# Editing an antibody Fv against a bacterial ESAT-6-like protein

The target is a bacterial ESAT-6-like protein: MPSSHLPTEDLRRLASELGRAGRVNDEALAGLDRSLAALEVKWSGAAQEAFYRQFQSLRPQMARLGVHLQLVAQQVEALVQRFESVDRS

The starting Fv, numbered sequentially along each chain: VH: QVQLVQSGAEVKKPGASVKVSCKVSGYTDDIYIIHWVRQAPGKGLEWMGGFVLDFDFPIYAQKFQGRVTMTEDTSTDTAYMELSSLRSEDTAVYYCATSEVIGGQPRGMDPWGRGTLVTVSS VL: QSALTQPPSASGSPGQSVTISCTGTSSDVGGFDYVSWYQQHPGKAPKLMIYEVSKRASGVPDRFSGSKSGNTASLTVSGLQAEDEADYYCSSGGKSLFSPVFGTGTKVTVL

Every structure and effect below comes from computational prediction, and none has been confirmed by experiment.

## Round 1: heavy-chain I31Y

With heavy-chain I31Y in CDR-H1, the Fv is predicted to bind more weakly than the starting design, which remains the parent sequence. A branched aliphatic side chain becomes a larger aromatic one, but neither version is placed reliably on the target, so contacts cannot explain the difference.

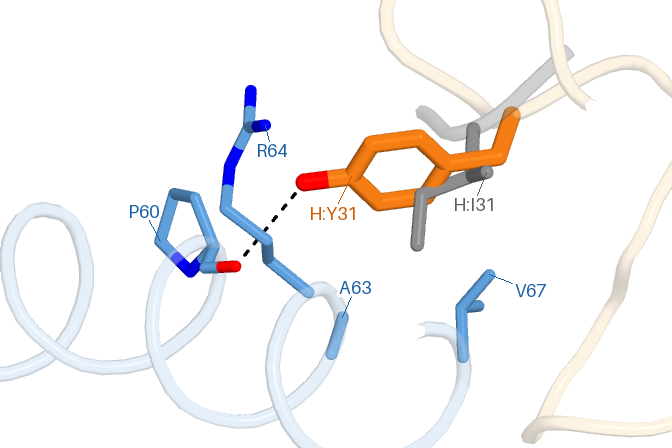
Heavy-chain I31Y, with the old side chain in gray, the new one in orange, and target P60, A63, R64 and V67 in blue. Here and below, any dashes link polar atoms that lie close in one sampled model; the text counts only contacts that most of the models share.

## Round 2: heavy-chain F55W/P58A

Heavy-chain F55W/P58A weakens predicted binding, and the pair is dropped. These CDR-H2 edits enlarge a ring and remove a backbone constraint. The binding mode is uncertain before and after, and neither edit can be blamed individually.

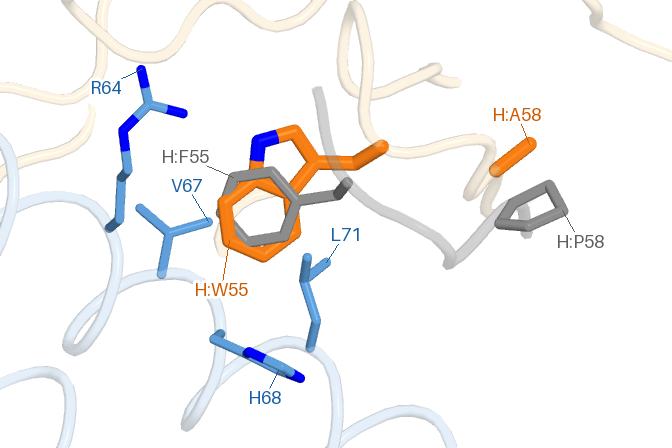
Heavy-chain F55W/P58A with target R64, V67, H68 and L71.

## Round 3: heavy-chain D54P

The heavy-chain D54P variant is predicted to bind far more tightly and becomes the parent sequence. The Fv now takes up a well-defined position, although the CDR-H2 proline only grazes target R64.

So little contact hardly accounts for so large a gain. Proline restricts the backbone and may hold the loop in a shape that presents its hydrophobic neighbors to the target. Removing the aspartate's charge could also contribute.

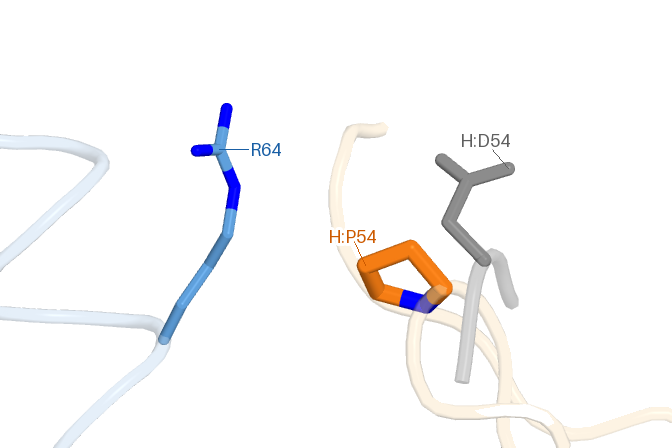
Heavy-chain D54P with target R64.

## Round 4: heavy-chain V52Y

Predicted binding is far weaker with heavy-chain V52Y, so valine stays. In the parent sequence this CDR-H2 residue rests against target L71, whereas the tyrosine version has no dependable placement. A likely reading is that the space beside that leucine cannot take a large ring.

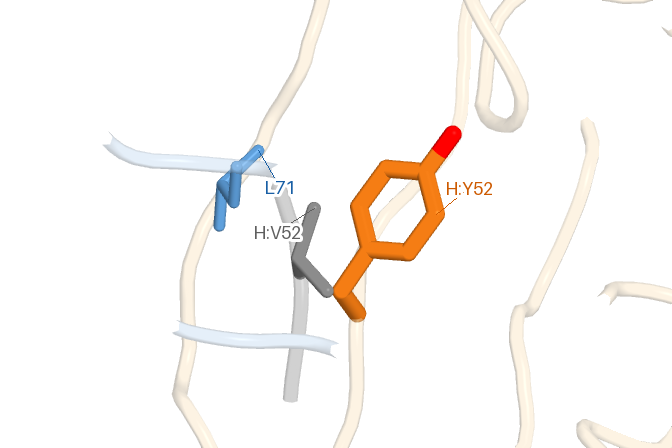
Heavy-chain V52Y with target L71.

## Round 5: heavy-chain I31W

Heavy-chain I31W is predicted to bind much more weakly than the parent sequence and is discarded. The isoleucine nestles against target A63, R64 and V67, about one turn of helix. With tryptophan, the binding mode becomes uncertain. Together with the earlier tyrosine, this suggests that aromatic bulk fits poorly here.

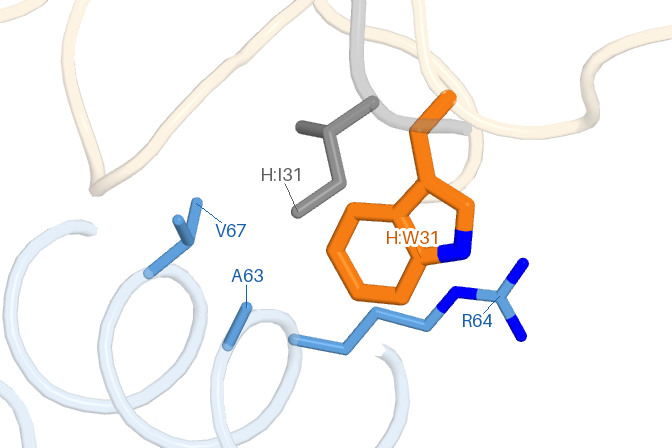
Heavy-chain I31W with target A63, R64 and V67.

## Round 6: heavy-chain D30E

An Fv carrying heavy-chain D30E is expected to bind more weakly, leaving the parent sequence unchanged. The CDR-H1 aspartate lies against target R64 and forms a salt bridge with it, while glutamate makes no lasting target contact. The charge is the same, so the extra methylene probably misplaces the carboxylate or leaves it too mobile.

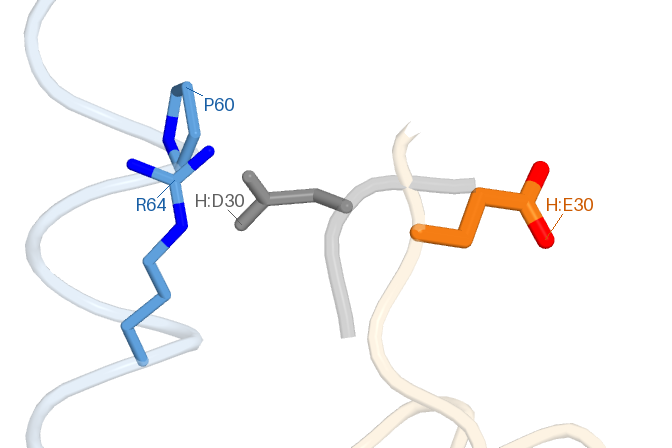
Heavy-chain D30E with target P60 and R64.

## Round 7: heavy-chain G104Q

Heavy-chain G104Q, in CDR-H3, gives weaker predicted binding and is not kept. Glycine brushes target D26, V67 and Q70, while glutamine settles against target D26.

Elsewhere, light-chain L97 gains packing with target Q70 and L71. However, heavy-chain I31 loses target A63, heavy-chain V101 loses target V67, and light-chain F98 loses target Q70. Adding a side chain seems to shift the interface at a net cost.

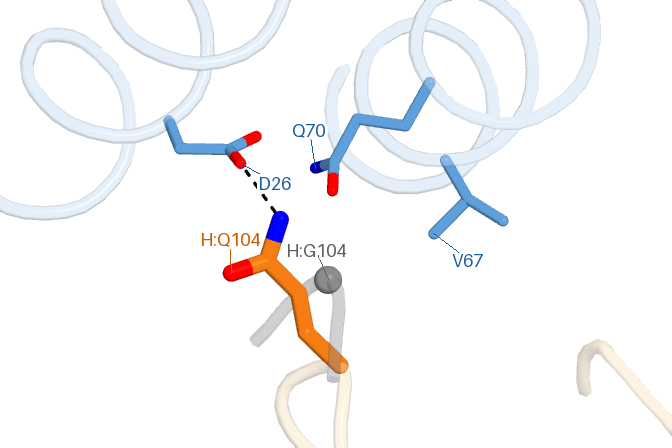
Heavy-chain G104Q with target D26, V67 and Q70.

## Round 8: heavy-chain V52G

With heavy-chain V52G, the Fv is predicted to bind far more weakly, and the parent sequence stands. Glycine removes the side chain that meets target L71, and the Fv no longer docks in a clear way. Since both enlarging and removing the valine are costly, the site appears to need a compact hydrophobic group. Glycine may also loosen the loop.

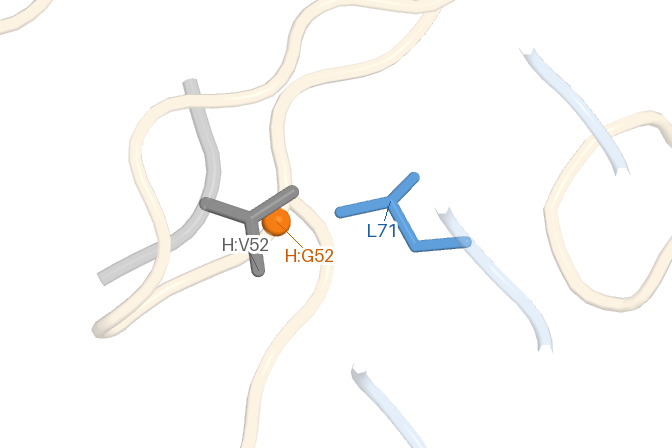
Heavy-chain V52G with target L71.

## Round 9: heavy-chain G103Y

Heavy-chain G103Y tightens predicted binding and joins heavy-chain D54P in the parent sequence. The CDR-H3 glycine only skims target D26. Tyrosine lies across target L29, A30 and D33 and hydrogen-bonds to that aspartate.

The ring can cover the nonpolar part of this helical patch while the hydroxyl offers a donor to the carboxylate. That apparently outweighs the loss of packing between heavy-chain V101 and target V67.

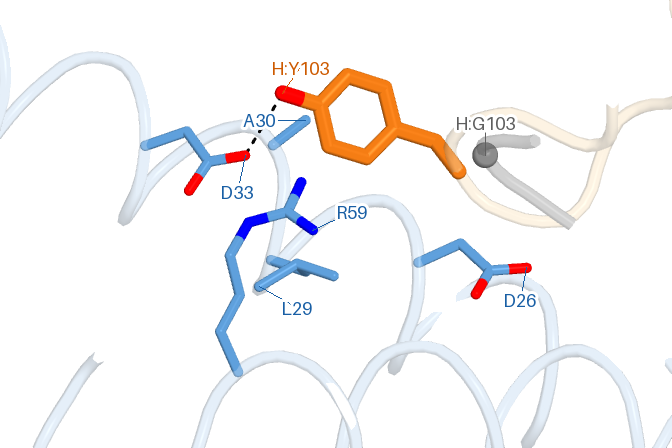
Heavy-chain G103Y with target D26, L29, A30, D33 and R59.

## Round 10: heavy-chain Y103Q

The heavy-chain Y103Q variant is predicted to bind more weakly, so tyrosine is retained. Its contacts with target L29, A30 and D33 give way to a glancing touch on target D26, although heavy-chain V101 regains target V67. Glutamine can donate hydrogen bonds too, but it presumably lacks the broad surface needed to settle on this patch.

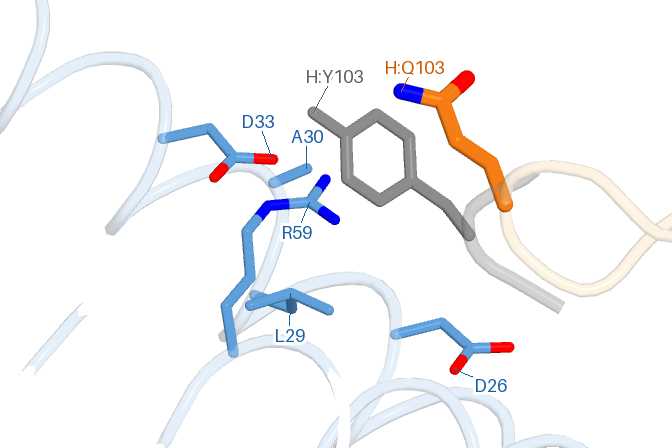
Heavy-chain Y103Q with target D26, L29, A30, D33 and R59.

## Round 11: heavy-chain Q105R/light-chain S96K

Heavy-chain Q105R/light-chain S96K leaves predicted binding essentially unchanged, and neither edit is carried forward. Heavy-chain position 105 has no persistent target contact with either side chain. In CDR-L3, the serine's hydrogen bond to target Q74 is replaced by one from lysine to target Q81. This looks like an even trade, though opposing effects of the two edits cannot be excluded.

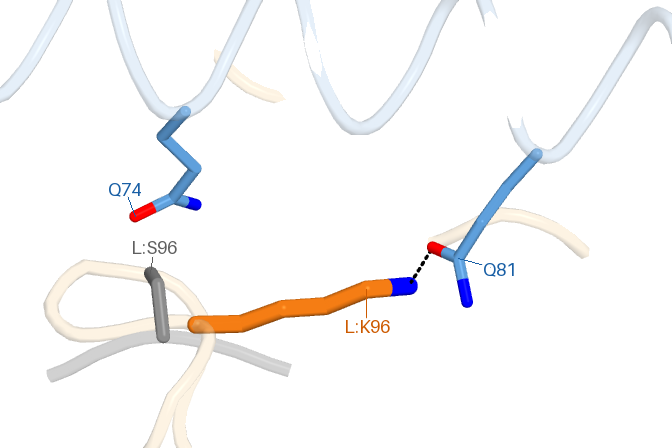
Light-chain S96K with target Q74 and Q81.

## Round 12: heavy-chain Y103K

Binding is predicted to be weaker with heavy-chain Y103K, which is set aside. Lysine could in principle pair with target D26 or D33, yet it gives up the tyrosine's contacts and finds no stable partner.

Heavy-chain V101 recovers target V67, but heavy-chain I31 loses target A63, and the backbone of heavy-chain G104 loses a hydrogen bond to target Q70. Complementary charge on a flexible side chain seems a poor substitute for the ring's fit.

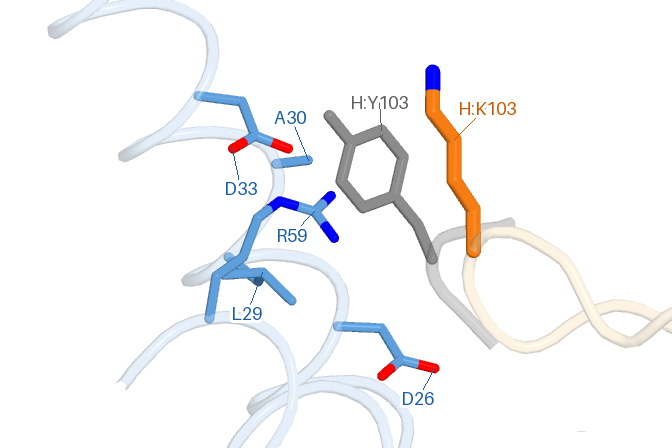
Heavy-chain Y103K with target D26, L29, A30, D33 and R59.

## Round 13: heavy-chain P54F

Heavy-chain P54F is predicted to bind more weakly, so proline stays. In the current parent sequence the proline sits against target R64, and phenylalanine does likewise, but light-chain S99 loses its hydrogen bond to target Q74. This fits the idea that proline matters through loop shape, since another uncharged residue touching the same arginine does not match it.

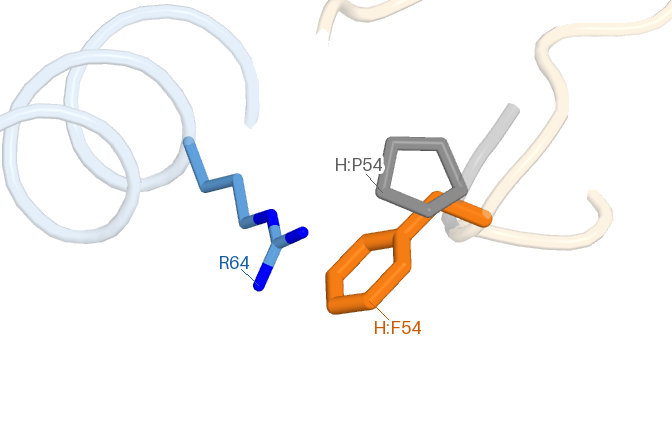
Heavy-chain P54F with target R64.

## Round 14: heavy-chain Y103M

With heavy-chain Y103M, predicted binding is weaker than for the parent sequence, and the edit is dropped. Methionine keeps contact with target A30 but loses target L29 and D33, including the hydrogen bond. Heavy-chain V101 again regains target V67. Hydrophobicity alone appears insufficient, though these variants do not separate the value of tyrosine's ring from that of its hydroxyl.

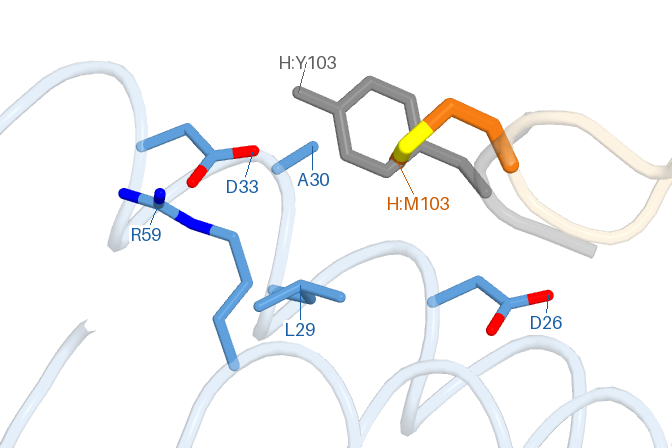
Heavy-chain Y103M with target D26, L29, A30, D33 and R59.

## Round 15: light-chain S96G/L97K

Light-chain S96G/L97K is predicted to bind more tightly, and both edits enter the parent sequence. Glycine gives up the serine's hydrogen bond to target Q74, keeping only a faint contact. Where leucine hardly reaches target Q70, lysine both lies against it and hydrogen-bonds to it.

Heavy-chain V101 regains target V67, while heavy-chain G104 loses its backbone hydrogen bond to target Q70. Lysine's aliphatic stem and terminal amine plausibly suit that glutamine, and glycine may let CDR-L3 adjust, but the gain can only be assigned to the pair.

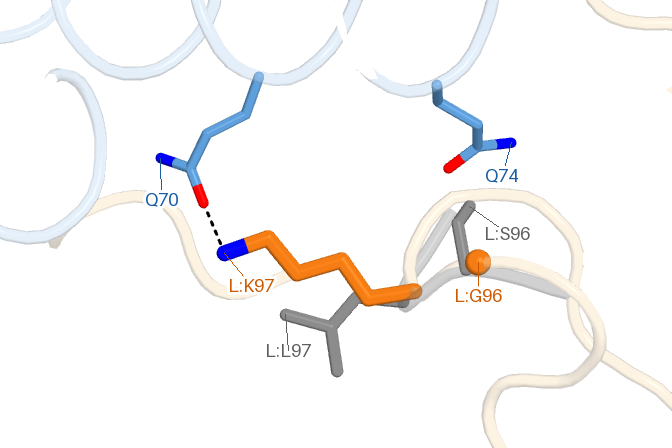
Light-chain S96G/L97K with target Q70 and Q74.

## The resulting design

The best design combines heavy-chain D54P/G103Y with light-chain S96G/L97K. It is predicted to bind far more tightly than the starting Fv, with a confidently modeled interface.

Its sequence: VH: QVQLVQSGAEVKKPGASVKVSCKVSGYTDDIYIIHWVRQAPGKGLEWMGGFVLPFDFPIYAQKFQGRVTMTEDTSTDTAYMELSSLRSEDTAVYYCATSEVIYGQPRGMDPWGRGTLVTVSS VL: QSALTQPPSASGSPGQSVTISCTGTSSDVGGFDYVSWYQQHPGKAPKLMIYEVSKRASGVPDRFSGSKSGNTASLTVSGLQAEDEADYYCSSGGKGKFSPVFGTGTKVTVL

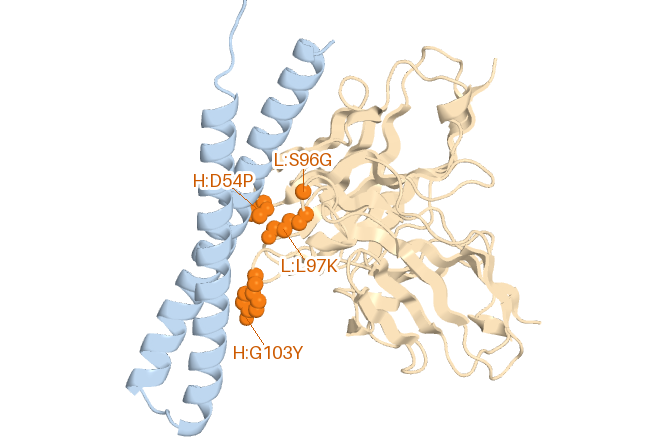
The whole final complex, with the target in pale blue, the binder in pale orange, and side chains that differ from the start as orange spheres.

## What this target wants from a binder

The predictions favor hydrophobic coverage of the helical face around target V67 and L71. Compact heavy-chain I31, V52 and V101 provide it, alongside aromatic heavy-chain F55 and F57 and light-chain F98. Proline is preferred at heavy-chain position 54, probably for loop shape.

Around that core, the favored polar contacts are the short heavy-chain D30 to target R64, light-chain K97 (alongside light-chain G96) to target Q70, and light-chain S99 and the light-chain F98 backbone to target Q74. Tyrosine is the best residue tried at heavy-chain position 103, extending the interface to target L29, A30 and D33.

On the heavy chain, the predictions argue against large aromatics at 31, tyrosine or glycine at 52, aspartate or phenylalanine at 54, a longer acid at 30, glutamine at 104, and flexible replacements for Y103.